Designing a small helical binder for a bacterial DUF2004 domain

The starting design is a 93-residue helical minibinder, and its target is a bacterial DUF2004 domain-containing protein. All structures and binding effects described here are computed, not measured.

Target sequence: MSKINHEFFGEIDTEKGVDEQFGEKLDDVRVLWEEEYNGIMTTLWYDSGYEFKVGVLDTFAEFLRNSENYFEKAKEALKCYLKVDDEYIVFHKEELELDISDEICEFVEQMKIEEISLWAGENLISVDFMINPEESDQILCVKFNDSLEVESVDWES

Starting design: DIVERIIALLEEDDDDEEVIREAIRILAKLLKEIKRSDNPEELIKKAFELIKAGRDKVKRHRERNRDRREFNDDALRVLRRLYSIVRRARRQQ

Predicted starting complex, target first:
Amino acid sequence: MSKINHEFFGEIDTEKGVDEQFGEKLDDVRVLWEEEYNGIMTTLWYDSGYEFKVGVLDTFAEFLRNSENYFEKAKEALKCYLKVDDEYIVFHKEELELDISDEICEFVEQMKIEEISLWAGENLISVDFMINPEESDQILCVKFNDSLEVESVDWES
Amino acid sequence: DIVERIIALLEEDDDDEEVIREAIRILAKLLKEIKRSDNPEELIKKAFELIKAGRDKVKRHRERNRDRREFNDDALRVLRRLYSIVRRARRQQ
């Protein structure tokens, strides 16, 4: 069942994915759909090493349609993370010498959401937060499970 | 050495679209090598560095070639996708 029509994502092809004009095809990992959704680049990924369950698309659609609510949950998770481990704030203030707040709530409200990744098969949603995309490549990634609960916050670069 | 080839392409003063395409193609091959490696840690670190350098090169090309918006957008999109794949590979370590 390679071609699927979904009410939110439209037609997707799990074997072909979207056409990629640059570089070599990767073996198992492919992009099934990519859009700038509400100003945020959003990518639906699939690794063919995992079983594709069509029902996950409904979960991803729910996340995107109610994204402001889930973003608020992600921000609360970021605050909790930074209360325990503030090294991301310290790095940006001390190593990069950026003019940013060191108050956690203000810091989190200043963070920008740069990308959403929807991983079909793995059934994971990643939301990439960055304090200053122009001057730092450091990401706090908030991950949601397939019950749409925050599973982790990870510092990724 | 695949890493040295990418470095050479990215260090060329010429920001020709064919140079950028070739650098991206070889970066994708590096990601395949990461997936097949038993100990990919150094390759992953280099991939992060090289993808960032590729993005910087495309941004410079964009500044000089504003009429090439579709190429510039496509190149940046692919580099963002390669970056996501390297992050996933690191997570799986």

The binder's fourth helix lies across the target's strands, where binder Arg80, Arg81, Arg87 and Arg88 meet acidic side chains and Ser84 and Ile85 rest on target Trp45. The second helix lines a target loop containing Phe22, Glu24 and Leu26. Substitutions always refer to the binder. Each mutant is built on and compared with the reference, the best design so far.

1. Binder Ser84 rests on target Trp45, while Arg88 lies against target Trp119 and forms salt bridges with Asp47 and Glu122. Do S84N and R88Y strengthen, weaken or preserve binding?

Prediction: They strengthen it, and both are carried into the new reference. Asn84 keeps Trp45 and adds a hydrogen bond to target Glu115. Tyr88 touches target Val29 and Trp119 and hydrogen-bonds to Asp47. A ring with a hydroxyl plausibly suits this partly nonpolar, partly acidic patch, though the two substitutions share the credit.

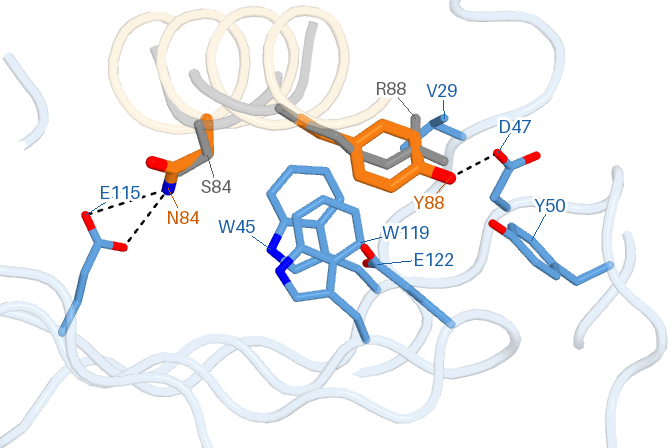
S84N and R88Y near target Trp45, Asp47, Glu115 and Trp119, with old side chains gray, new ones orange and target residues blue. In every panel, a dashed line is a polar contact in that particular model; some don't hold up in repeat predictions, and the text doesn't count them.

2. Binder Asp74 touches target Gln21 and Phe22, Asn84 contacts Trp45 and Glu115, and Gln92 hydrogen-bonds to Tyr50 and Glu122. What consequence do D74S, N84R and Q92L have?

Prediction: Binding becomes much weaker. Ser74 gains hydrogen bonds and Arg84 pairs with target Glu115 and Asp128, but Leu92 loses its polar contacts. That loss may matter, or Arg84 may crowd the neighbouring binder arginines, which use the same acids.

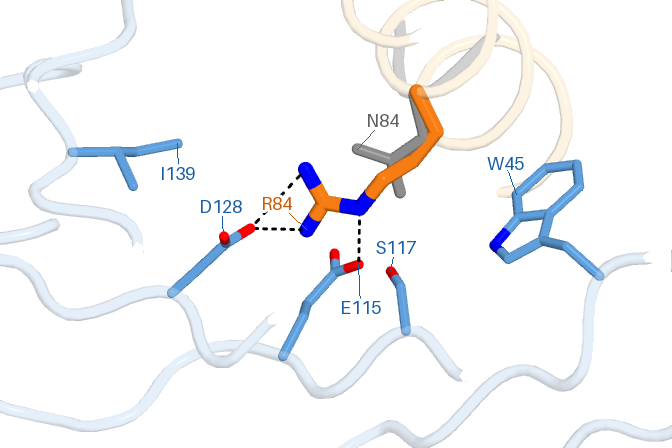
N84R beside target Trp45, Glu115 and Asp128.

3. Binder Lys46 has no lasting target contact; Arg81 lies on target Val31 and Trp45 and pairs with Glu34. Assume K46Q and R81I are introduced. Is binding expected to drop?

Prediction: No, it stays about level, and the reference is kept. Gln46 remains out of contact. Ile81 preserves the nonpolar packing while binder Arg77 picks up Glu34, suggesting that position 81 can spare its charge.

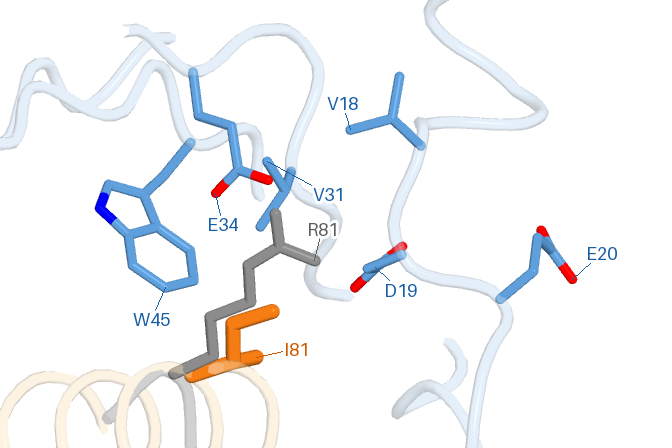
R81I beside target Val31, Glu34 and Trp45.

4. Binder Lys35 pairs with target Asp28, Ala75 touches Phe22, and Arg90 grazes Glu156 and Ser157. What do K35R, A75R and R90K do to the interaction?

Prediction: Nothing notable, so the reference stays. Arg35 adds a salt bridge to target Asp47, while Arg75 and Lys90 make no stable contact. Target Phe22 trades binder Arg21, Phe71 and Asp74 for Arg81 and Leu82, so its loop appears adaptable.

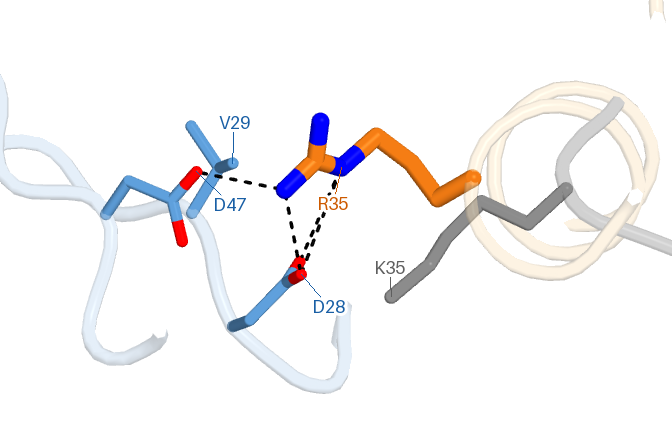
K35R near target Asp28 and Asp47.

5. Binder Ile24 touches target Phe22, Ala28 touches Glu24, and Tyr83 rests on Ser157 and hydrogen-bonds to its backbone. Does the I24V, A28I, Y83H mutant hold the target as well as before?

Prediction: Yes, and better; it becomes the reference. Val24 contacts target Gln21 as well as Phe22, Ile28 stays on Glu24, and His83 keeps the backbone hydrogen bond. The branched side chains may fit the loop more snugly, but the modest contact changes single out no substitution.

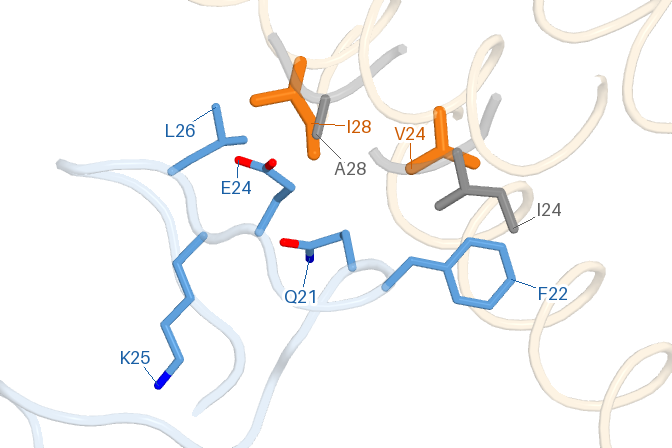
I24V and A28I along target Gln21, Phe22 and Glu24.

6. Binder Phe71 rests on target Phe22, Asp74 grazes it, and Tyr88 spans Val29, Asp47, Trp119 and Glu122. What is your estimate of the effect of F71M, D74W and Y88L?

Prediction: Binding weakens greatly. Met71 and Trp74 find no stable partner. Leu88 keeps much of the packing but loses target Glu122 and the hydrogen bond to Asp47. Nonpolar bulk alone may be insufficient there, and reduced contact with Phe22 could add to the cost.

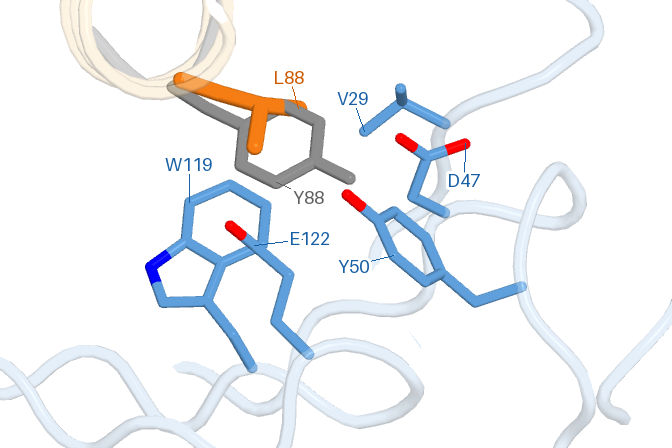
Y88L among target Val29, Asp47, Trp119 and Glu122.

7. Binder Lys32 grazes target Leu26, Arg87 pairs with Asp128 and Glu156, and Gln92 hydrogen-bonds to Tyr50 and Glu122. How do K32R, R87L and Q92R affect binding?

Prediction: It becomes weaker. Arg32 gains a salt bridge to target Asp27, and Arg92 keeps Tyr50 but not Glu122. Leu87 loses its salt bridges, and binder His83 its backbone hydrogen bond. Leaving the acids without Arg87 is a likely cost.

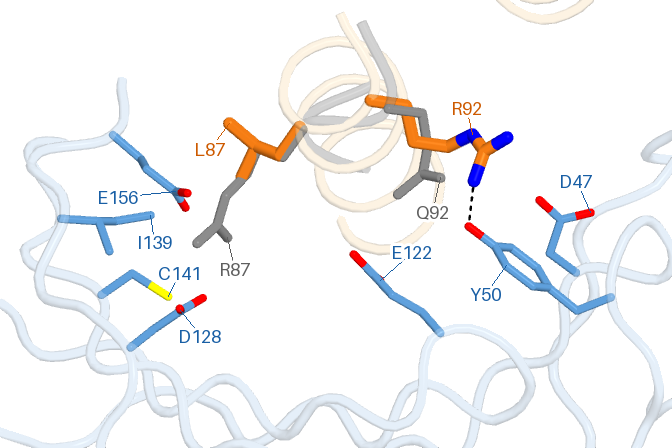
R87L and Q92R with target Tyr50, Glu122, Asp128 and Glu156.

8. Binder Arg80 pairs with target Glu34 and Glu115 and lies on Met41, Arg81 contacts Val31, Glu34 and Trp45, and Leu82 touches Gln21. With R80A, R81N and L82R, would binding drop?

Prediction: Yes, sharply. The mutant cannot be placed reliably on the target, so its contacts are unknown. Removing both arginines from Glu34 may be responsible, as may putting a charge in place of Leu82.

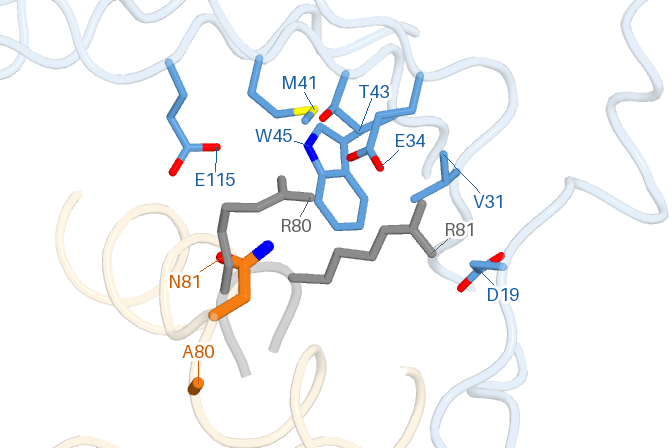
R80A and R81N, with the mutant laid onto the reference pose, near target Val31, Glu34, Trp45 and Glu115.

9. Binder Ala75 touches target Phe22, and Arg87 pairs with Asp128 and Glu156. What do A75G and R87Q do to the interaction?

Prediction: They loosen it. Gly75 hardly reaches Phe22 and may destabilize its helix. Gln87 touches Glu156 but forms no salt bridge, and binder His83 again loses its hydrogen bond. With both leucine and glutamine appearing in poorer mutants, position 87 seems to need charge.

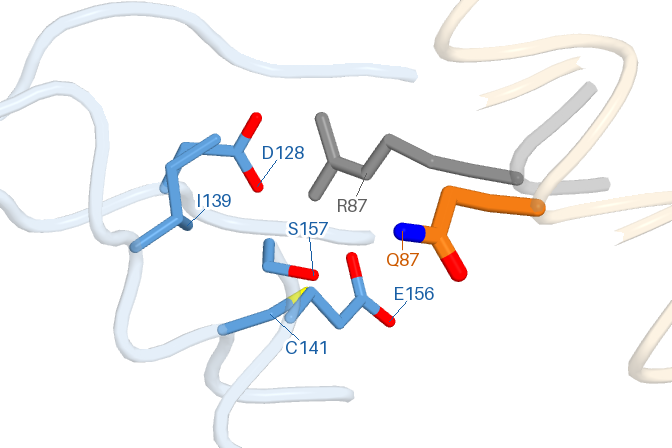
R87Q beside target Asp128 and Glu156.

10. Binder Phe71 rests on target Phe22, and Arg80 contacts Glu34, Met41 and Glu115. Does the F71V, R80L mutant hold on as well as the reference?

Prediction: No, less well. Val71 falls out of contact, and Leu80 merely touches Glu115. Since Phe71 lost its contact in mutant 4 without evident harm, the missing salt bridges are the likelier cause.

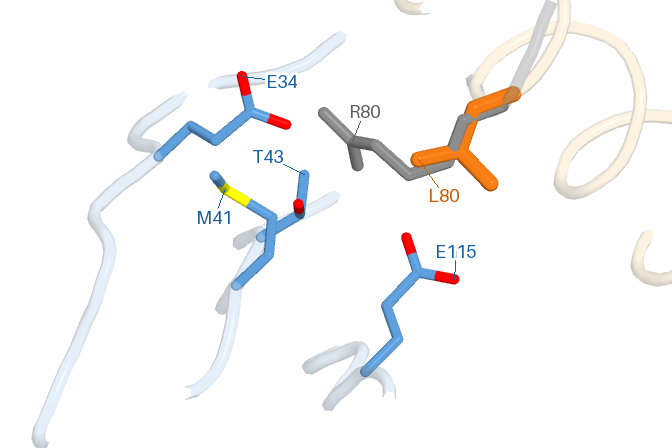
R80L near target Glu34, Met41 and Glu115.

11. Binder Ile20 grazes target Phe22, Phe71 rests on it, and Tyr88 covers the patch around Val29 and Trp119. Would you expect I20E, F71M and Y88R to strengthen, weaken or preserve binding?

Prediction: They weaken it greatly. Glu20 and Met71 make no lasting contact. Arg88 regains salt bridges to target Asp47 and Glu122 but leaves Val29. The ring may be worth more than those bridges, although Glu20 also adds negative charge near an acidic target.

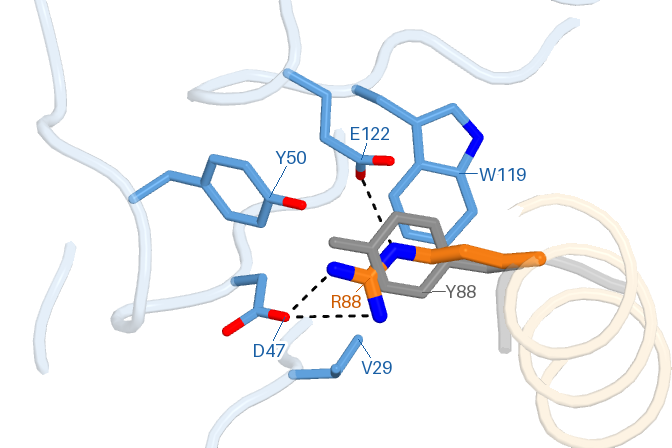
Y88R among target Val29, Asp47, Trp119 and Glu122.

12. Binder Ile20 and Arg25 only brush target Phe22 and Glu24, respectively. What follows from I20V and R25H?

Prediction: Binding is essentially unchanged, and neither is kept. Val20 still brushes Phe22, while His25 gains a hydrogen bond to Glu24. Such a bond at the rim probably adds little, since water competes for it.

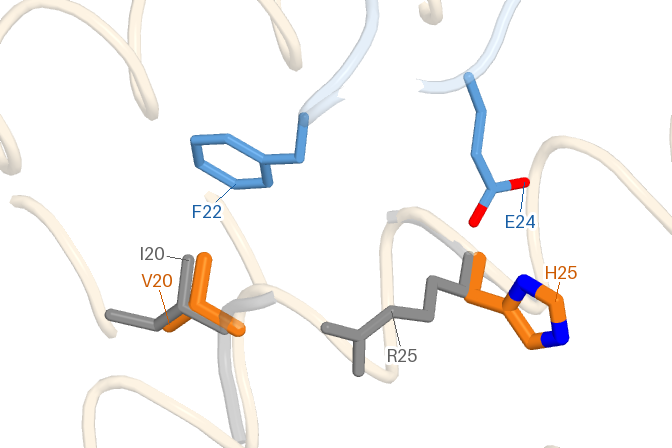
I20V and R25H beside target Phe22 and Glu24.

13. Binder Asn39 and Gly54 have no stable target contact, and Val78 touches target Gln21 and Phe22. Suppose N39D, G54A and V78I are made. Does binding drop?

Prediction: No, it stays about level, and the reference stands. Asp39 and Ala54 remain out of contact, and Ile78 keeps the same partners, so the loop apparently accepts either branched side chain.

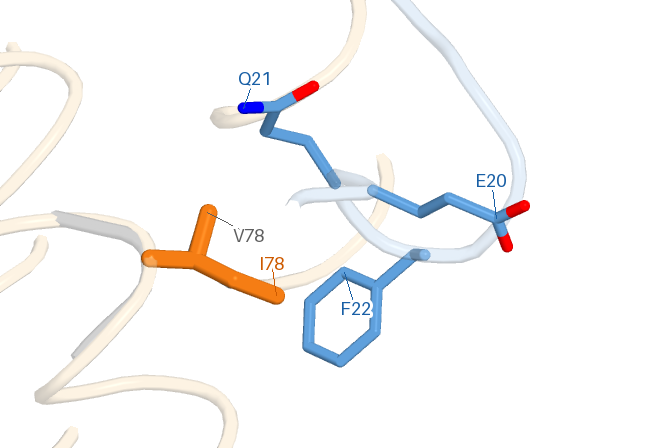
V78I against target Gln21 and Phe22.

14. Binder Leu31 touches target Leu26, Arg80 pairs with Glu34 and Glu115, and Arg87 with Asp128 and Glu156. What do L31F, R80A and R87L do to the interaction?

Prediction: They loosen it greatly. Phe31 keeps Leu26, but Ala80 and Leu87 form no salt bridges. Binder Arg77 picks up Glu34, which apparently cannot make up for losing both arginines.

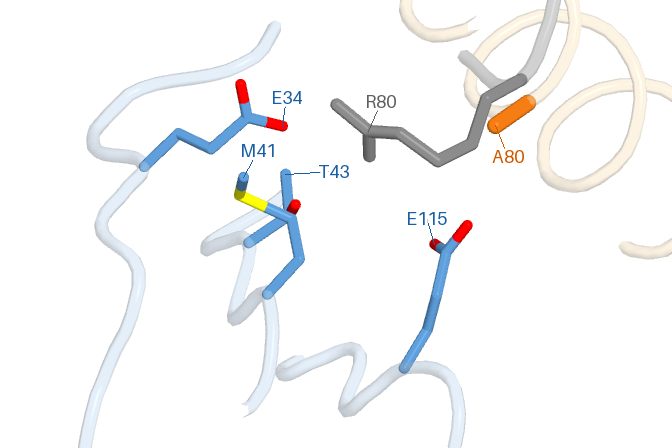
R80A near target Glu34, Met41 and Glu115.

15. Binder Ile28 touches target Glu24, His83 hydrogen-bonds to the Ser157 backbone, and Tyr88 covers Val29 and Trp119. Does the I28F, H83W, Y88R mutant hold on as well as before?

Prediction: No, it holds less well. Phe28 spreads over more of the target loop, but Trp83 trades the hydrogen bond for contact with target Ile139. Arg88 again gains salt bridges and leaves Val29. Either loss could outweigh the added packing.

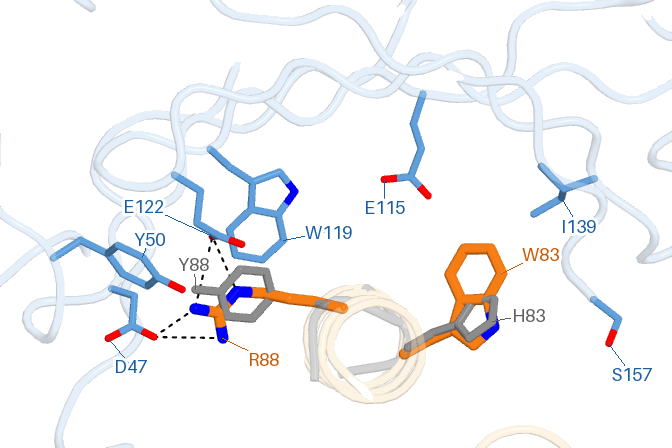
H83W and Y88R with target Asp47, Trp119, Glu122, Ile139 and Ser157.

The best design is mutant 5, which carries I24V, A28I, Y83H, S84N and R88Y. It has a confidently modelled interface and is predicted to bind far better than the start.

Final design: DIVERIIALLEEDDDDEEVIREAVRILIKLLKEIKRSDNPEELIKKAFELIKAGRDKVKRHRERNRDRREFNDDALRVLRRLHNIVRYARRQQ

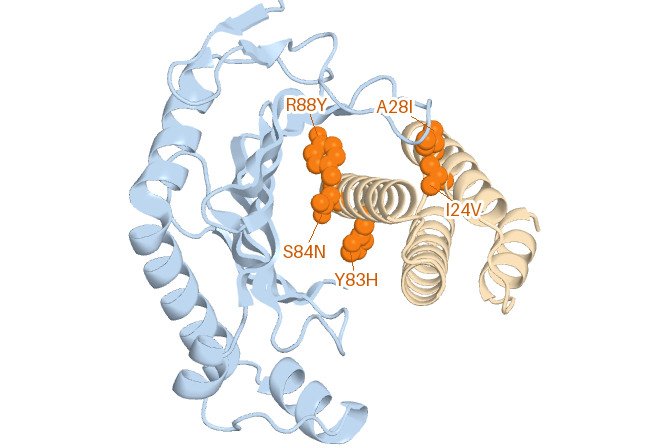
The final complex, with the target pale blue, the binder pale orange and side chains that differ from the start shown as orange spheres.

The predictions favor a fourth helix that matches the target's acids while covering its nonpolar patches, though no substitution was tested alone. Binder positions 80 and 87 appear to need arginine, facing target Glu34 and Glu115, and Asp128 and Glu156, respectively. Tyrosine is favored at 88, where it covers target Val29 and Trp119 and hydrogen-bonds to Asp47. Binder Asn84 and Ile85 lie on target Trp45, and position 81 accepts arginine or isoleucine there. His83 and Gln92 supply hydrogen bonds, while modest nonpolar side chains at 24, 28 and 78 suit the target's Phe22 loop.

The predictions argue against removing the charge at binder position 80 or 87, and against leucine or arginine at 88. They also warn against adding salt bridges at the expense of existing contacts, since mutants with arginine at 84 or 88 gain such bridges and still fare worse.